The target is an acyl-CoA thioester hydrolase of the YbgC/YbaW family, from Dethiosulfovibrionaceae, and the binder is a 67-residue minibinder. All structures and outcomes here are computed, not measured.

Target sequence: MICRSCDVTFRVRYAETDQMGIAHHSNYFVWFEMGRSELCLLWGVPYEQWEKAGVILPLAEVSCRYRRPALYDEQLRLVTTLDSVSRVSVSFSYRLLGAEGELRAQGWTKHAFASPDGKLIKGGHEFLSPLIETMKRVLETPENA

Starting design: HNLGRIVGVHVRVTAYDENGDVIETREKDFDAPQISATVFDAAKLLDPREVAPGDFTLRIRFFYSLN

Predicted complex (target, then binder):
Amino acid sequence: MICRSCDVTFRVRYAETDQMGIAHHSNYFVWFEMGRSELCLLWGVPYEQWEKAGVILPLAEVSCRYRRPALYDEQLRLVTTLDSVSRVSVSFSYRLLGAEGELRAQGWTKHAFASPDGKLIKGGHEFLSPLIETMKRVLETPENA
Amino acid sequence: HNLGRIVGVHVRVTAYDENGDVIETREKDFDAPQISATVFDAAKLLDPREVAPGDFTLRIRFFYSLN
Repeated sequence: MICRSCDVTFRVRYAETDQMGIAHHSNYFVWFEMGRSELCLLWGVPYEQWEKAGVILPLAEVSCRYRRPALYDEQLRLVTTLDSVSRVSVSFSYRLLGAEGELRAQGWTKHAFASPDGKLIKGGHEFLSPLIETMKRVLETPENA
Repeated sequence: HNLGRIVGVHVRVTAYDENGDVIETREKDFDAPQISATVFDAAKLLDPREVAPGDFTLRIRFFYSLN
């Protein structure tokens, strides 16, 4: 029932661009968050449910390679993929595609598991532990079979 | 709130030529104030367009305080 990746299609908004209509590099990370949020929603565990269970996902690292600019009002497709998971962290990868399927950017994020008060979660969590095992199982299953 | 408190970030920008080869890398550590910071704000600390006007990679690593 848990998918490894999902697609989100969106248009670049005017407020996200500079005077030449080029999207500012910082907005890509907002798009990445949208992709993660959608993937968790498809898993049946939207971020709201994580928070109710006492889990938040502080960002430890993010990277993005900007290969070609994205322009105001372009339709882009963001593919967000579960990349890895451990008892203490989860990571996602991202591919941002233009209308012709060409790669505009590719990214990666890593998140720690924490309670809302800042305490790191290192196992034994009733909501998180079975979800981590499910994610591990998905990652061990070849997607191209 | 303590969890959203970032105490520092490391920002790295790598520029590439038309063949995909690295031509320059710049990186810097920043101390963050006692207010919440988002990835959106951290992405602005080292402007990649001043370093890499074309193809580039931006990497941001966050350091948090522990409760």

The binder's third strand pairs with the target strand running from A60 to Y66, through backbone hydrogen bonds from binder F56, L58, I60 and F62. Its helix rests V39, F40, A43 and K44 against the target helix bearing S26 and F29. Binder R49, D55 and R59 form salt bridges with target D18, R65 and E61, respectively. Below, residues belong to the binder unless marked as the target's, and each mutant is made from the best design so far.

Problem: Does K44->D + P48->R + R59->K + Y64->K reduce the predicted hold on the target?

Solution: Yes, sharply. In the third strand, K59 keeps the salt bridge to target E61, but K64 loses the tyrosine's packing on target P58 and L59 and its hydrogen bond. D44 in the helix leaves target S26, R48 in a loop leaves target H25, and the pose shifts. The lost packing is a likelier cause than the conservative edit at 59.

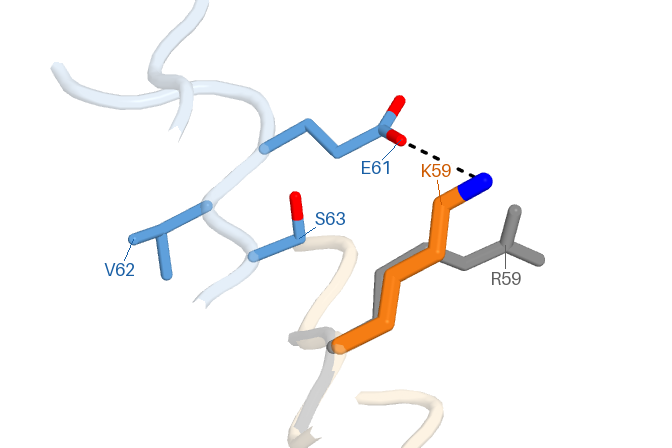
R59->K beside target E61, V62 and S63, with the old side chain gray, the new one orange and target residues blue. Only one of the repeated predictions is pictured each time, with dashes for its possible hydrogen bonds; a bond that most other predictions lack is treated as absent in the text.

Problem: Does F40->I + I60->N + F62->D improve predicted binding, or is it a liability?

Solution: It is a severe liability, leaving no reliable placement on the target. F40 loses its ring beside target S26 and N27, while I60 and F62, which lie against target V62 and L59, turn polar. Burying polar groups against hydrocarbon is costly, which may explain the result.

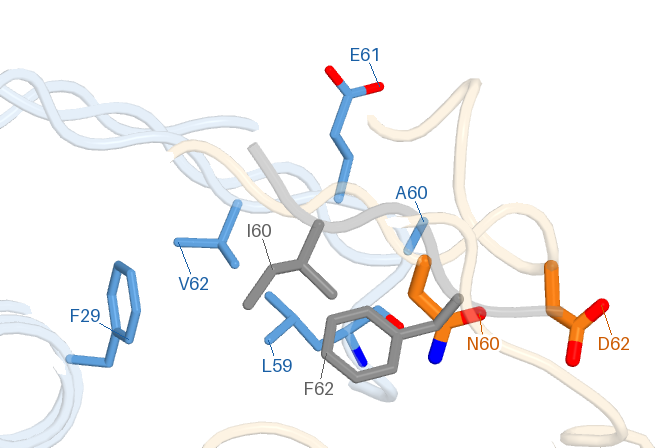
I60->N and F62->D, overlaid on the earlier design's pose, near target F29, L59 and V62.

Problem: Should we expect Y16->R + F56->Q + F62->R to boost binding?

Solution: No, expect a steep decline. Q56 and R62 keep the strand's backbone bonds but lose the rings' packing on target Y66 and L59. In the first strand, R16 leaves target R65, a like charge. Backbone pairing alone appears insufficient.

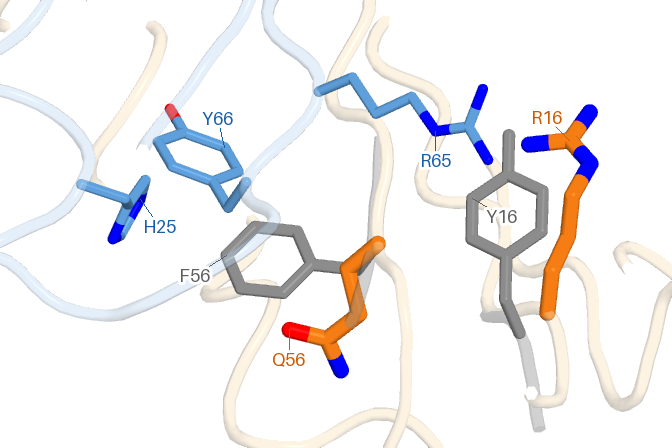
F56->Q and Y16->R near target H25, R65 and Y66.

Problem: Is Y16->W + P48->L + G54->L + T57->W a help, a hindrance or neither for predicted binding?

Solution: Neither, really. Both tryptophans keep contact with target R65, W57 adds target S63, and L54 reaches target P69. However, L48 leaves target H25 and V39 loses its packing. Gains and losses may cancel, and the starting design stays.

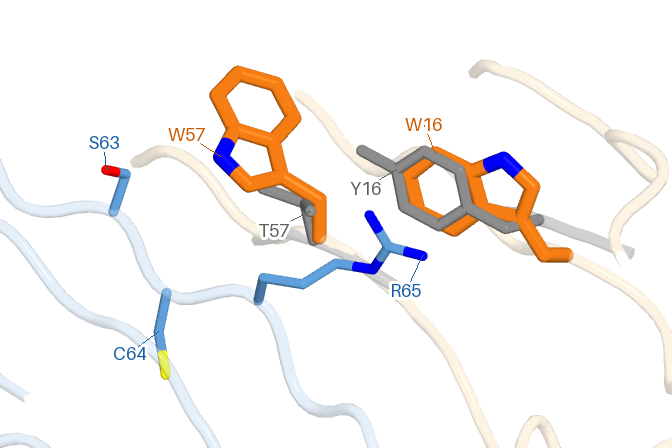
T57->W and Y16->W beside target S63, C64 and R65.

Problem: Does H1->S + L46->A + F56->Y give the target a stronger predicted partner than the best design so far?

Solution: Yes, a stronger one, and all three edits carry forward. Just past the helix, A46 gains a backbone hydrogen bond to target H25, perhaps because a smaller side chain allows a closer approach. Y56 preserves the ring packing and backbone bond with target Y66. S1 only grazes target K122, but nearby R5 gains a salt bridge to target D117 and I6 a backbone bond to target G118. No single edit can take the credit.

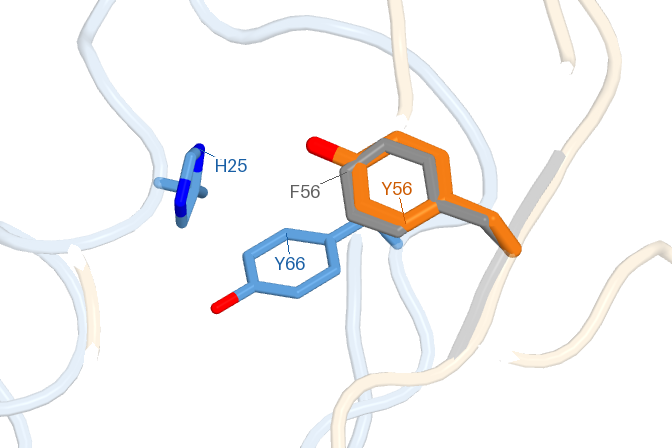
F56->Y beside target H25 and Y66.

Problem: Does I6->Q + R49->L + L58->W + R61->V loosen the modelled hold?

Solution: Yes, greatly. Q6 leaves target G118, R5 loses its salt bridge, and uncharged L49 cannot pair with target D18. In the strand, W58 still meets target H25 and Y66, and V61 still meets target E61, so suspicion falls mainly on the loops.

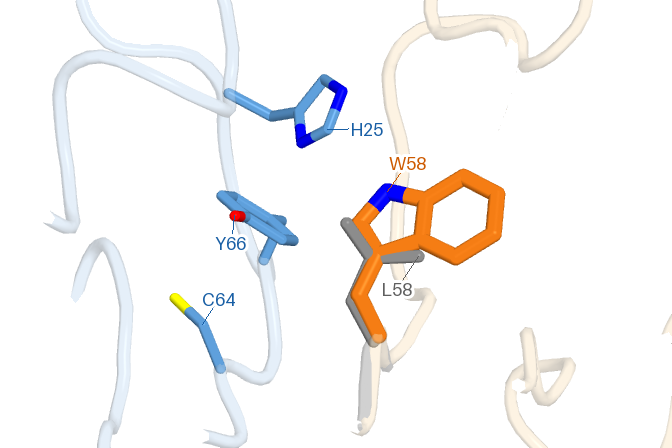
L58->W beside target H25, C64 and Y66.

Problem: Does L3->M + L58->I + F62->S improve predicted binding, or count against it?

Solution: It counts heavily against it. M3 leaves target L120 and K122, and R5 and I6 lose their links to target D117 and G118. S62 hydrogen-bonds to the backbone of target L59 but is too small to replace the ring's packing there. I58 adds contact with target F29, apparently without making up the difference.

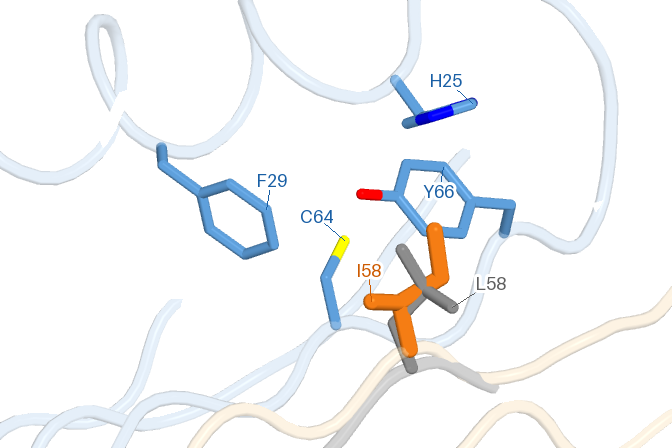
L58->I among target H25, F29, C64 and Y66.

Problem: Should we expect a boost in binding from R5->K + R59->E + F62->I?

Solution: No, expect a large drop. K5 touches target D117 without the salt bridge, and E59 trades attraction to target E61 for a like charge. I62 keeps the contacts with target L59 and A60. The charge pairing may matter most here, although R61 and D55 form new salt bridges.

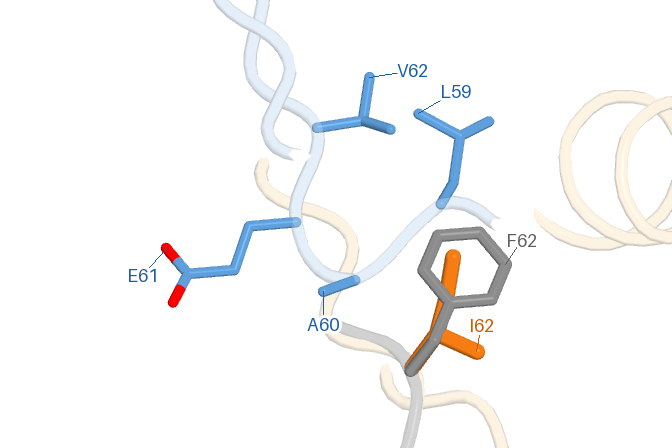
F62->I beside target L59, A60, E61 and V62.

Problem: What is the predicted verdict on R49->Q + I60->S + F62->E: help, hindrance or neither?

Solution: A major hindrance, with no dependable bound arrangement. Q49 lacks the charge that pairs with target D18, while S60 and E62 replace the hydrophobic groups covering target F29, L59 and A60. Again, making both strand positions polar seems poorly tolerated.

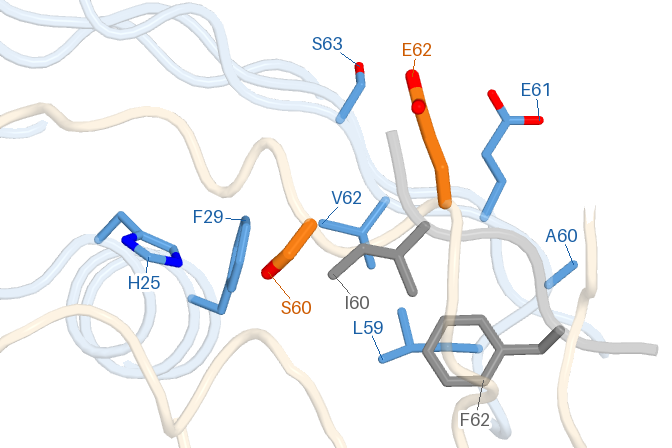
F62->E and I60->S, overlaid on the earlier design's pose, near target F29, L59, A60 and V62.

Problem: Does L3->N + L58->K + R61->N make a stronger partner in the model than the best design so far?

Solution: No, a weaker one. N3 gives up packing on target L120 and K122. K58 keeps its backbone bond to target C64 but exchanges target H25 and Y66 for F29, bringing a charge near an aromatic surface. N61 hydrogen-bonds to target E61, which probably does not repay the loss of two leucines.

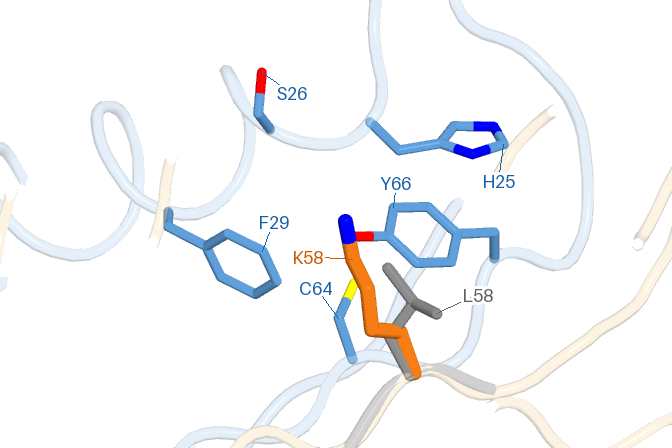
L58->K near target H25, F29, C64 and Y66.

Problem: Does L3->W + V39->T + A43->N + F62->M reduce the computed hold on the target?

Solution: Yes, the hold is reduced. W3 extends its packing to target V88, and M62 retains target L59 and A60. In the helix, however, T39 leaves target F29 and L59, and N43 loses target F29 and the bond to target H25. This face seems to suit compact nonpolar side chains.

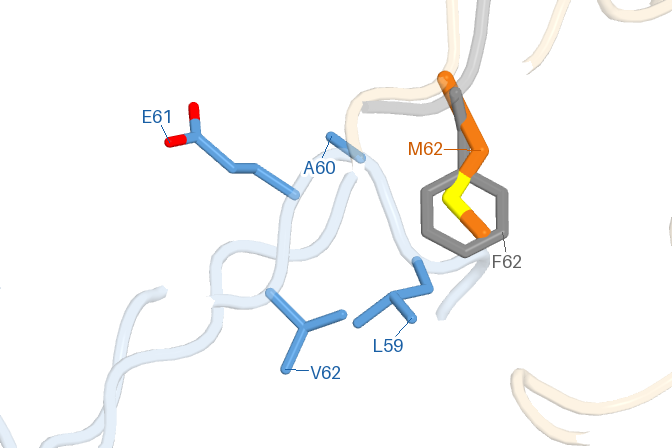
F62->M beside target L59, A60, E61 and V62.

Problem: Is A32->N + I35->L + A37->T an improvement or a liability for predicted binding?

Solution: An improvement, and these edits carry forward. All three sit in the loop before the helix. Positions 32 and 37 have no lasting target contact before or after, and L35 only brushes target I56 and P58, where isoleucine rests on P58. The contacts do not explain the gain.

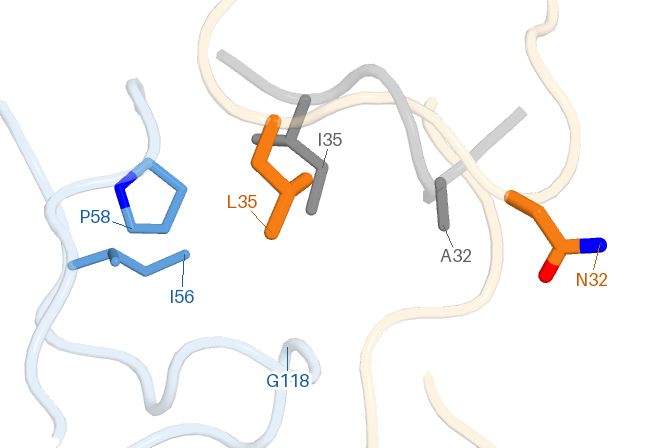
I35->L and A32->N with target I56, P58 and G118.

Problem: Should we expect A46->Q + T57->D + L58->E + R59->N to boost binding?

Solution: No, expect a marked decline. Q46 loses the backbone bond to target H25, and D57 makes little contact with target R65 despite their opposite charges. E58 hydrogen-bonds to target H25 and Y66, and N59 to target E61 and S63. These bonds apparently cannot replace leucine's packing and arginine's salt bridge.

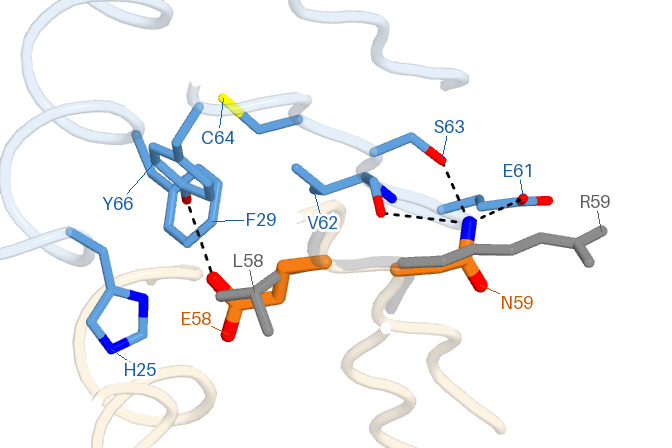
L58->E and R59->N near target H25, E61, S63 and Y66.

Problem: Does A15->L + N19->D + K44->E + G54->D help predicted binding, hinder it, or neither?

Solution: It helps, and all four edits carry forward. E44 hydrogen-bonds to target H24, which lysine only skims. Glutamate's length may matter, since D44 in the first mutant makes no lasting contact, though the accompanying edits differ. D54, like glycine, lightly touches target Y66, R67 and R68, and its charge may suit those arginines. Positions 15 and 19 remain out of contact.

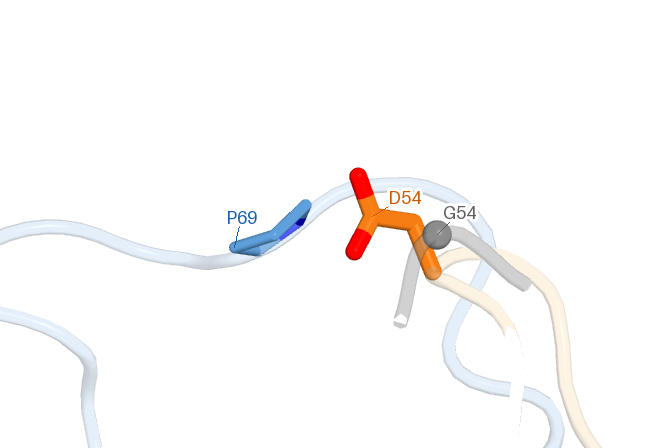
G54->D near target P69.

Problem: Does S1->H + A46->I + D54->K + Y56->F offer a stronger predicted partner than the best design so far?

Solution: No, a far weaker one. H1 and bulkier I46 lose light contacts with target K119 and H25, and K54 withdraws from target R67 and R68, plausibly through repulsion. F56 keeps its contacts with target Y66. R5 and I6 again lose their links to target D117 and G118, which may contribute.

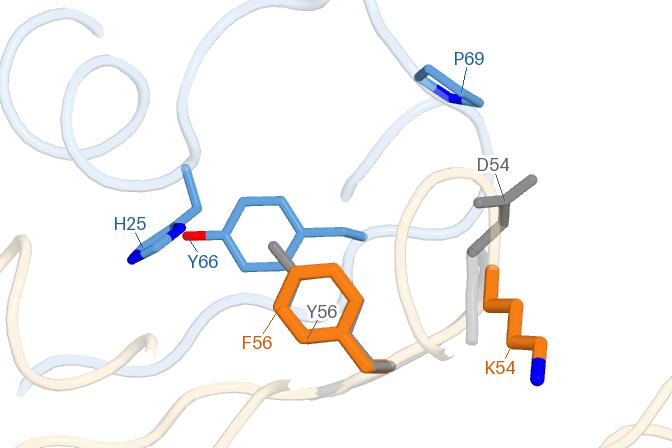
Y56->F and D54->K near target H25, Y66 and P69.

Problem: Does T57->S + R59->F + F62->M + Y64->R weaken the predicted hold?

Solution: Yes, by a wide margin. S57 still meets target R65, but F59 cannot form the salt bridge to target E61. M62 loses packing on target A60, and R64 keeps its hydrogen bond while shifting its packing from target L59 to P58. The R5 and I6 links also disappear, so several losses probably combine.

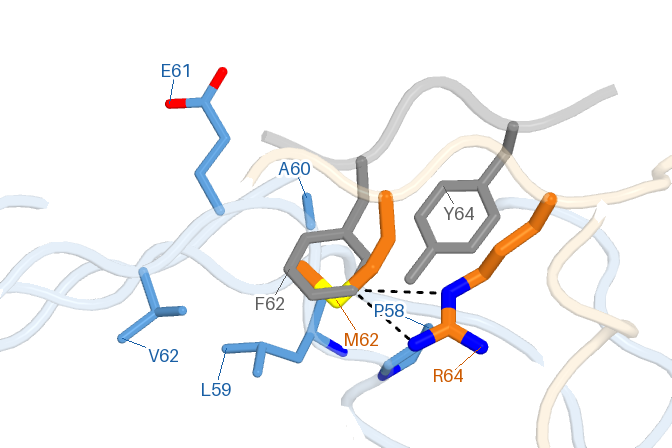
F62->M and Y64->R beside target P58, L59 and A60.

The best design overall carries H1->S + A15->L + N19->D + A32->N + I35->L + A37->T + K44->E + L46->A + G54->D + F56->Y. It is predicted to bind far better than the start, with a confidently modelled interface.

Final design: SNLGRIVGVHVRVTLYDEDGDVIETREKDFDNPQLSTTVFDAAELADPREVAPDDYTLRIRFFYSLN

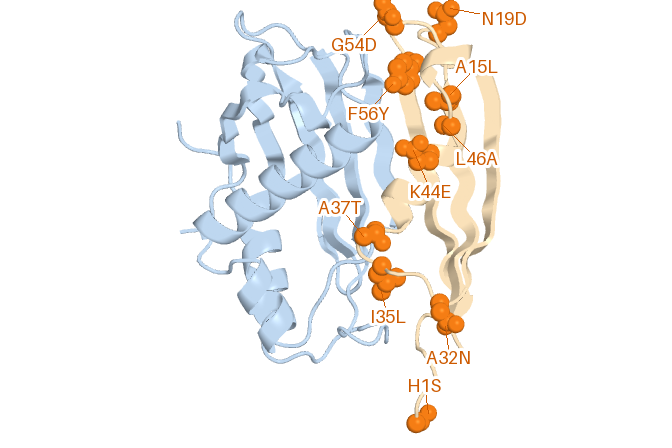
The final complex, with the target pale blue, the binder pale orange and side chains that differ from the start as orange spheres.

Because edits come in groups, preferences at single positions remain inferences. The predictions favor a binder strand paired with target A60 to Y66, with an aromatic ring at 56, leucine at 58, isoleucine at 60, phenylalanine at 62 and tyrosine at 64. Together with compact V39 and A43 in the helix, these cover target H25, F29, L59, V62 and Y66.

Around this patch, they favor arginines at 5, 49 and 59 for target D117, D18 and E61, glutamate at 44 for target H24, a small residue at 46, and aspartate over lysine at 54. The opening loop is best kept against target D117 to L120. They disfavor polar replacements at 39, 58, 60 and 62, the loss of the ring at 62 or 64, and trading hydrophobic packing or salt bridges for extra hydrogen bonds.